Student: The target is an anti-sigma regulatory factor, a Ser/Thr protein kinase from Methanoregula: MSERPAALSIRSDINEIPRVSDLIESVMQGHQFPDEDILDTQLAVEEVVTNVIMHGYGEAGGEILVSLSYHADESAMEIRVEDSAEPFDPLSLPEPDISASIDDRKIGGLGIFLTRQVMDDIRYRYEDNKNVLILKKKRSG

The starting binder is this nanobody: QLQLVESGGGLVQAGGSMRLSCAASRNIRYDEVGWHRQAPGKQRELVAKILVKVIVYADSVKGRFTISRDNTKNTVYLQMNSLKVEDTAVYYCAAFDVLGDPLYWGQGTQVTVSS

The predicted pose of the binder on its target:
């Protein structure tokens, strides 16, 4: 049964990202997640939020709602990132070819690639004129 | 700045085994870390690399070499089994932060496989 979510609404501003990272740390520490799980989640959410700020809203600006819900039956943290920018599914981008040498590799998509590697699940929905990205991290150990 | 220190090289008979270590001066969980080698008169070539869960091997070492990582020690290992004379080279550890940092190299460690 999930607890009541902790939530933070930020302006579309890179300087607001530390507030998101602080929320993630505080909530996940309170549920006894190890430091590595917290760092993975912070990396993933920072990448997602940065993409919304830089490429979703751009100069137009807007708000980003980040909420965390703990699911005790799975020992997992769910993170929802919601924005009102133009519809865009970051999971629709082609994955980078990691087998290629660094010199031959296309630049871009590595942040979302890392996000997919460190999180246990990531899903995208467009609903009610909002982009909704849902990330899940199971507590290790 | 990131420092990489290789160890574990030396002389080994063909068919033998050896483990190389690459110790990093900081956490490298999100870095692409790999082993390259350069034999006399040849260009440096990738041997193996690891990025989070993804592992890539050169065809010439598949099934014989295993790369692994211990994040608690900030160390990447290369276990080399069934060594061949052709594996003789200087082995270099390299790390690249895919989120923006430059490529860093270790000093190299010599591996010599005698027949």

Numbering each chain sequentially, without an antibody scheme, how does the binder sit?

Tutor: All structures and outcomes here are predictions, so real binding may differ. In CDR1, R29 forms salt bridges with target E36 and D40, Y30 hydrogen-bonds to that same D40, and E32 pairs with target R105. In CDR2, K49 hydrogen-bonds to a target loop, while L51, V52 and V54 cover a helical patch formed by target F113, L114, Q117 and V118. In CDR3, F96 meets target I102, and V98 and L99 lean on target L114. This design is our first reference, the best so far against which a round is compared.

Student: What do R29Q, K49A, L51V and F96M do?

Tutor: Together they are computed to be unfavorable, so the reference stays. No reliable pose emerges. Glutamine cannot keep R29's salt bridges, nor alanine K49's hydrogen bonds to the backbone of target I98 and A100, but no single substitution can be blamed.

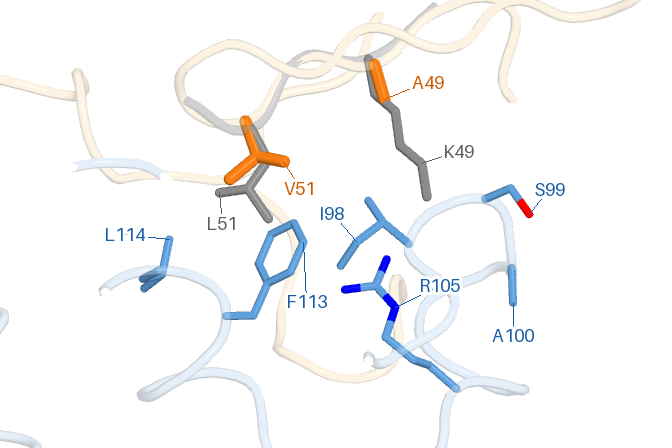
L51V and K49A laid onto the earlier pose, with old side chains gray, new ones orange, and target residues including I98, R105 and F113 blue. These views use one predicted model apiece and draw its polar contacts as dashes; the discussion ignores those that don't recur across predictions.

Student: And V52Y with D101N?

Tutor: This pair is computed to be favorable and becomes the reference. Tyrosine keeps valine's contacts with target Q117 and V118 and reaches further, hydrogen-bonding to target D40. N101 only grazes target I102, which binder P102 now also meets. The tyrosine's reach is the likelier cause, though it is not isolated.

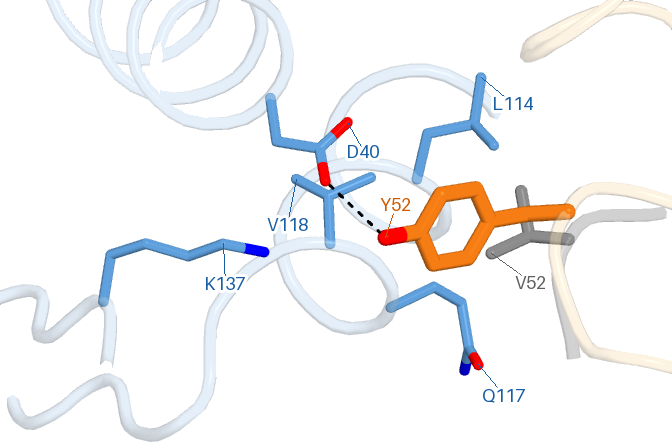
V52Y beside target D40, Q117 and V118.

Student: What about L51V and V54T?

Tutor: They are computed to be strongly unfavorable and are dropped. L51 lies against target I98, F113 and L114, whereas V51 keeps only F113. T54 merely brushes target F113 and Q117, losing I98, and the pose shifts. Shrinking one side chain while making its neighbor polar probably leaves this greasy patch poorly covered.

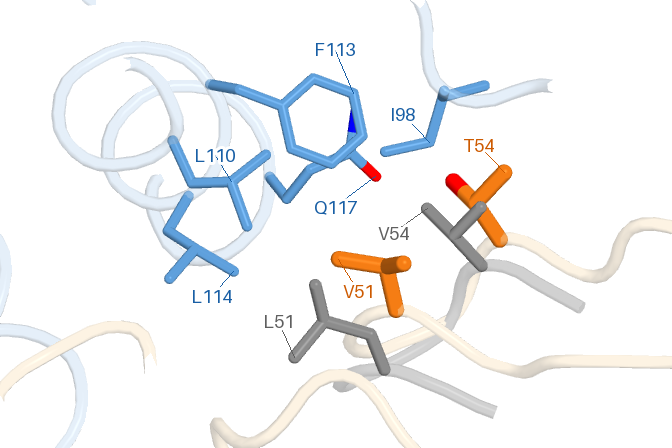
L51V and V54T with target I98, F113, L114 and Q117.

Student: How do R29H and G100W fare?

Tutor: The round is computed to be unfavorable, leaving the reference in place. Histidine, shorter and mostly neutral, gives up the salt bridges to target E36 and D40. W100 finds no lasting partner, and the binder moves. The lost charge pairing is a plausible cost.

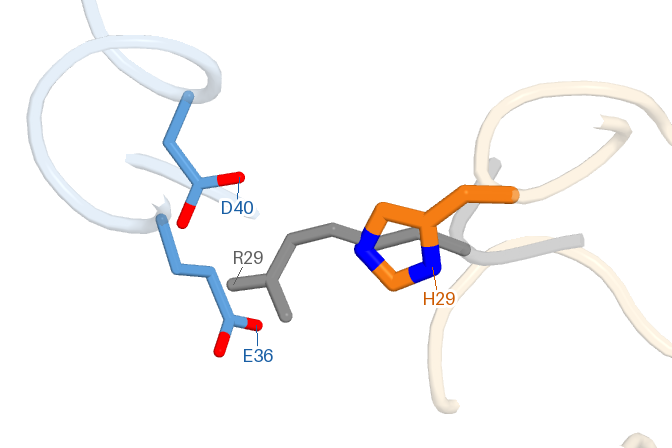
R29H near target E36 and D40.

Student: What happens with Y52V and P102G?

Tutor: These are computed to be unfavorable, and neither is kept. V52 still touches target Q117 and V118 but cannot hydrogen-bond to D40, while glycine loses proline's contact with target I102. The pose shifts, and either loss could contribute.

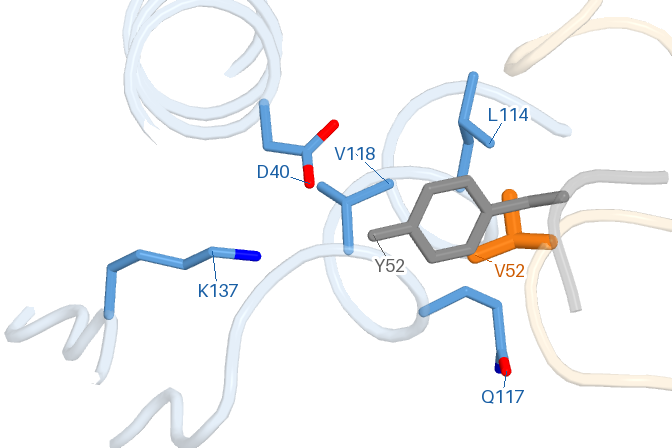
Y52V with target D40, Q117 and V118.

Student: And Y30W with Y52D?

Tutor: Their effect is computed to be strongly unfavorable, so both tyrosines stay. The variant cannot be placed with confidence. In the reference, both tyrosines hydrogen-bond to target D40. Tryptophan may fit that spot poorly, and aspartate would bring a negative charge toward another.

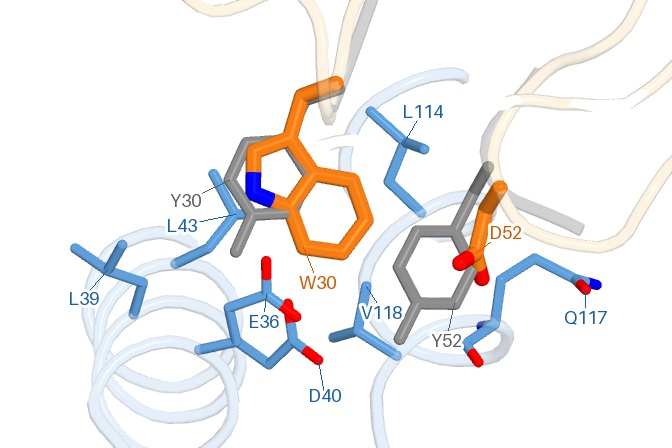
Y30W and Y52D laid onto the earlier pose, near target L39, D40 and L43.

Student: What do V98I and L99I change?

Tutor: They are computed to be about neutral, and the reference holds. Binder position 98 keeps its contact with target L110, while position 99 trades target I107 for L43. Similar hydrophobic side chains seem to rearrange the packing without a net gain.

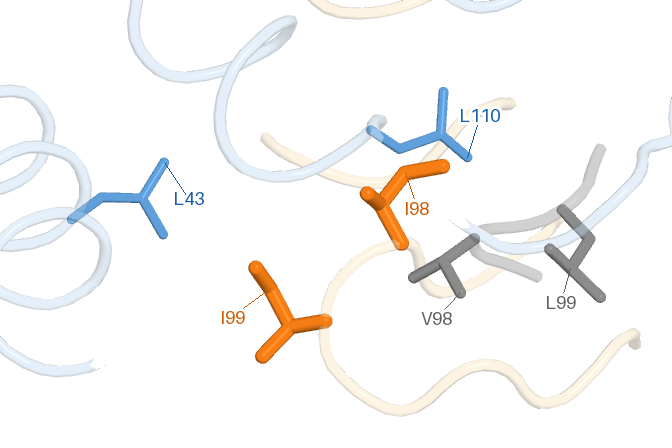
V98I and L99I near target L43 and L110, with the old binder laid onto the new pose.

Student: How about Y52L, V54E, N101D and P102V?

Tutor: That set is computed to be strongly unfavorable and is discarded. With no dependable pose, I can only infer why: leucine cannot hydrogen-bond to target D40, and glutamate puts a charge where V54 nestles against target I98 and F113.

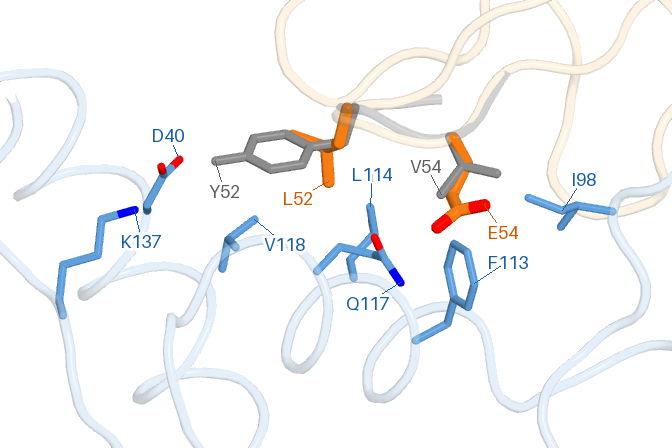
Y52L and V54E laid onto the earlier pose, beside target D40, I98 and F113.

Student: And K49Y, L51G, N101D and P102L?

Tutor: These too are computed to be strongly unfavorable, and none carries forward. The binder's placement is uncertain. Glycine removes the side chain covering target I98, F113 and L114, and tyrosine may crowd the loop where K49 bonds to target I98.

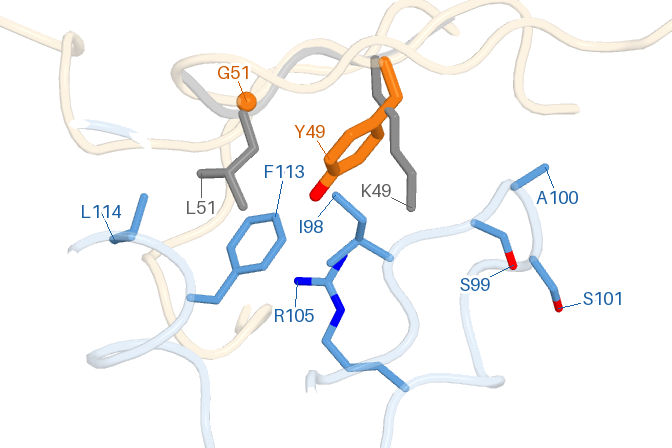
K49Y and L51G laid onto the earlier pose, near target I98, R105 and F113.

Student: What comes of Y52F and G100A?

Tutor: The pair is computed to be strongly unfavorable and is set aside. No trustworthy pose is found. Phenylalanine lacks the hydroxyl that bonds to target D40, suggesting that a ring alone is insufficient. However, G100, which skims target I102 and R105, may allow a loop shape that alanine resists.

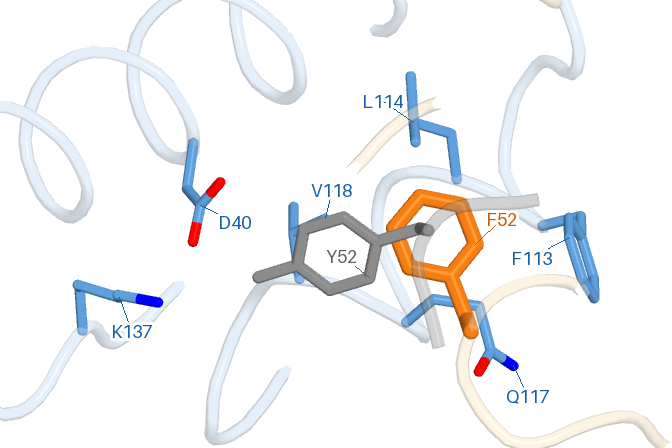
Y52F beside target D40, Q117 and V118.

Student: What about V98W and P102W?

Tutor: The computed result is essentially unchanged, so the reference stays. W98 touches target L110 as valine does, and W102 loses proline's contact with target I102. In the shifted pose, binder R44 pairs with target D103 while some CDR2 packing disappears, so gains and losses may cancel.

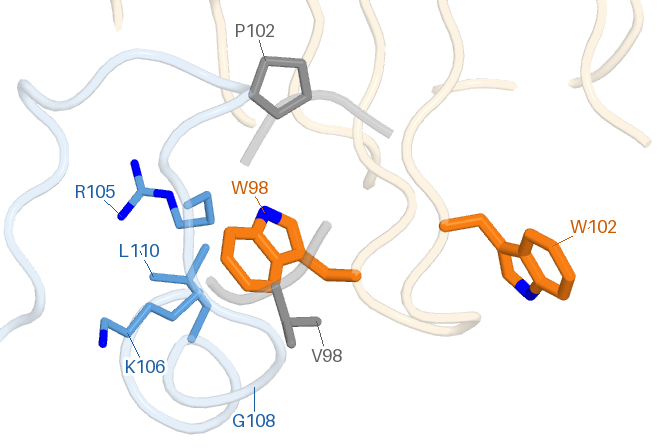
V98W and P102W near target R105 and L110, with the old binder laid onto the new pose.

Student: And Y52V with F96Y?

Tutor: This is computed to be unfavorable and is not kept. Neither aromatic residue at binder position 96 makes a persistent contact here, so the lost hydrogen bond from Y52 to target D40 is the likelier explanation.

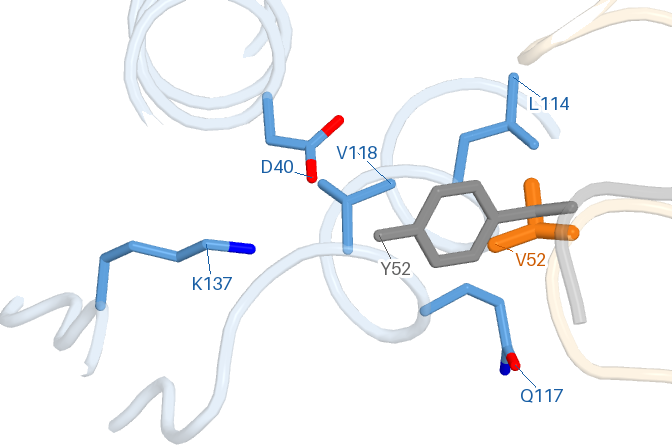
Y52V near target D40, L114 and V118.

Student: How do K49N, L51V, A94L and V98Y fare?

Tutor: They are computed to be favorable, and all four enter the reference. N49 keeps the backbone hydrogen bond to target I98 while removing a positive charge near target R105. L94 gains a contact with target I102, and Y98 meets target L43 and L114 where valine meets L110. Less repulsion and fuller packing may both help.

Student: How does that square with the earlier rounds containing L51V?

Tutor: In this shifted pose, V51 reaches target I98, F113 and L114, just as leucine does. Its fit apparently depends on the accompanying substitutions.

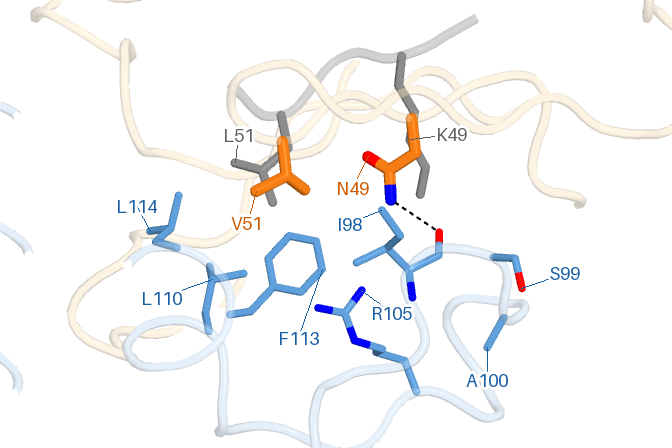
L51V and K49N with target I98, R105, F113 and L114.

Student: What do Y30V, E32G, Y52S and V54M do?

Tutor: The combination is computed to be strongly unfavorable, and the reference stands. There is no convincing pose to inspect, but removing both tyrosines that bond to target D40, along with E32's salt bridge to target R105, plausibly strips away the main polar anchors.

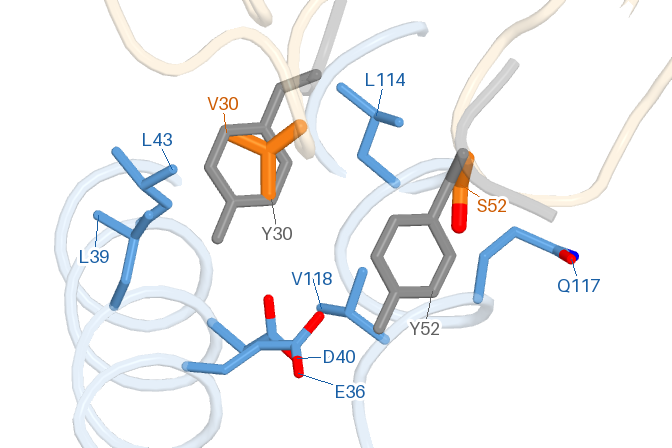
Y30V and Y52S near target D40, L43 and V118.

Student: And R29K, Y52H, L94W and G100R?

Tutor: They are computed to be strongly unfavorable and are left behind. The pose is unresolved, so the cause is unclear. Lysine retains the charge, but histidine may not reach target D40, tryptophan may crowd target I102, and arginine may strain CDR3.

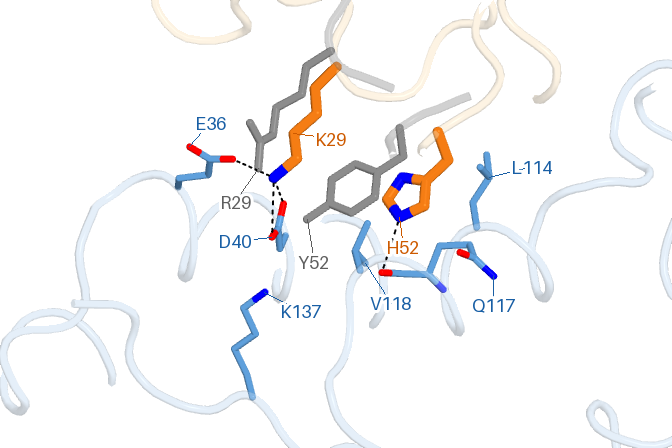
Y52H and R29K beside target E36, D40 and K137.

Student: What about D31F and F96L?

Tutor: The pair is computed to be favorable and becomes the reference. F96 touches target I102, R105 and I107, whereas leucine settles against target I107 and L110, both hydrophobic. Binder H36 also gains a hydrogen bond to the backbone of target I102. Binder position 31 has no stable contact before or after, so contacts do not explain any part it plays.

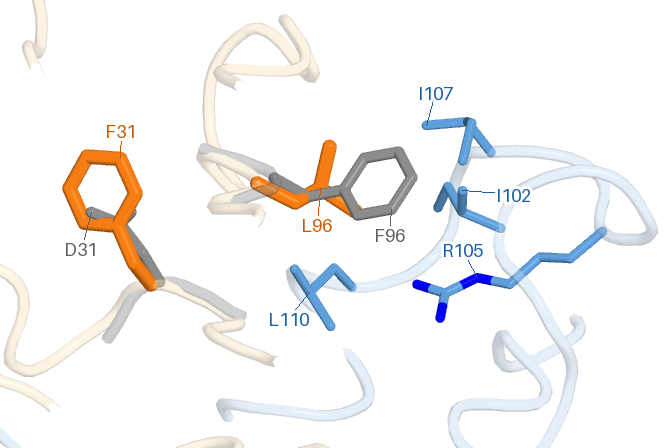
F96L and D31F with target I102, R105, I107 and L110.

Student: And Y52V with L94A?

Tutor: That round is computed to be unfavorable, so Y52 and L94 remain. Valine loses the hydrogen bond to target D40 and the contact with target L114. A94 still touches target I102, though binder L96 slips off target I107 and L110. Either substitution may contribute.

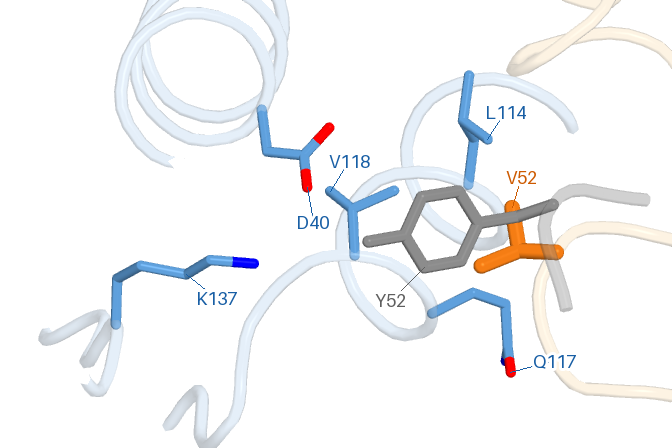
Y52V beside target D40, L114 and Q117.

Student: Which design is best overall?

Tutor: The one carrying D31F, K49N, L51V, V52Y, A94L, F96L, V98Y and D101N: QLQLVESGGGLVQAGGSMRLSCAASRNIRYFEVGWHRQAPGKQRELVANIVYKVIVYADSVKGRFTISRDNTKNTVYLQMNSLKVEDTAVYYCLALDYLGNPLYWGQGTQVTVSS

It is computed to be far more favorable than the start, with moderate confidence in its predicted interface.

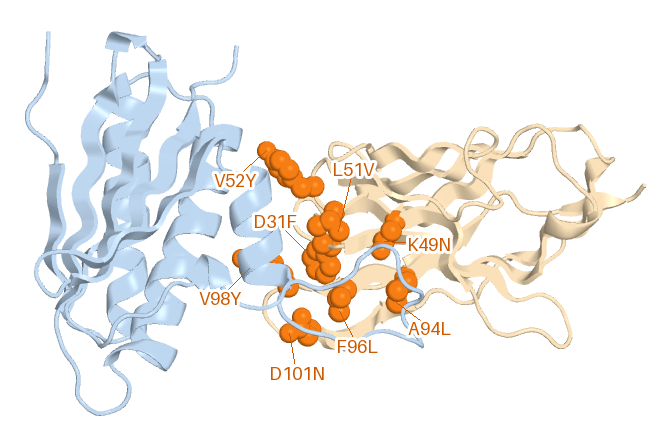
The whole final complex, with the target pale blue, the binder pale orange, and side chains that differ from the start as orange spheres.

Student: What does this target want from a binder?

Tutor: Substitutions always come in groups here, so individual preferences are inferences. The predictions favor tyrosines at binder positions 30 and 52, hydrogen-bonding to target D40 while their rings cover nearby helical surface. Every round replacing Y52 is computed to be unfavorable. They also favor keeping complementary charges, with R29 facing target E36 and D40, and E32 facing target R105.

Around target I98 and F113, they favor hydrophobic side chains at binder positions 51 and 54, beside a neutral hydrogen-bonding residue at 49. In CDR3, they favor leucines at 94 and 96 for target I102, I107 and L110, and tyrosine at 98 for target L43 and L114. They weigh against losing the partners of target D40, putting polar or charged residues at binder position 54, and removing the side chain at 51. Extra bulk that finds no partner, as with tryptophan at binder position 100 or 102, shows no predicted benefit.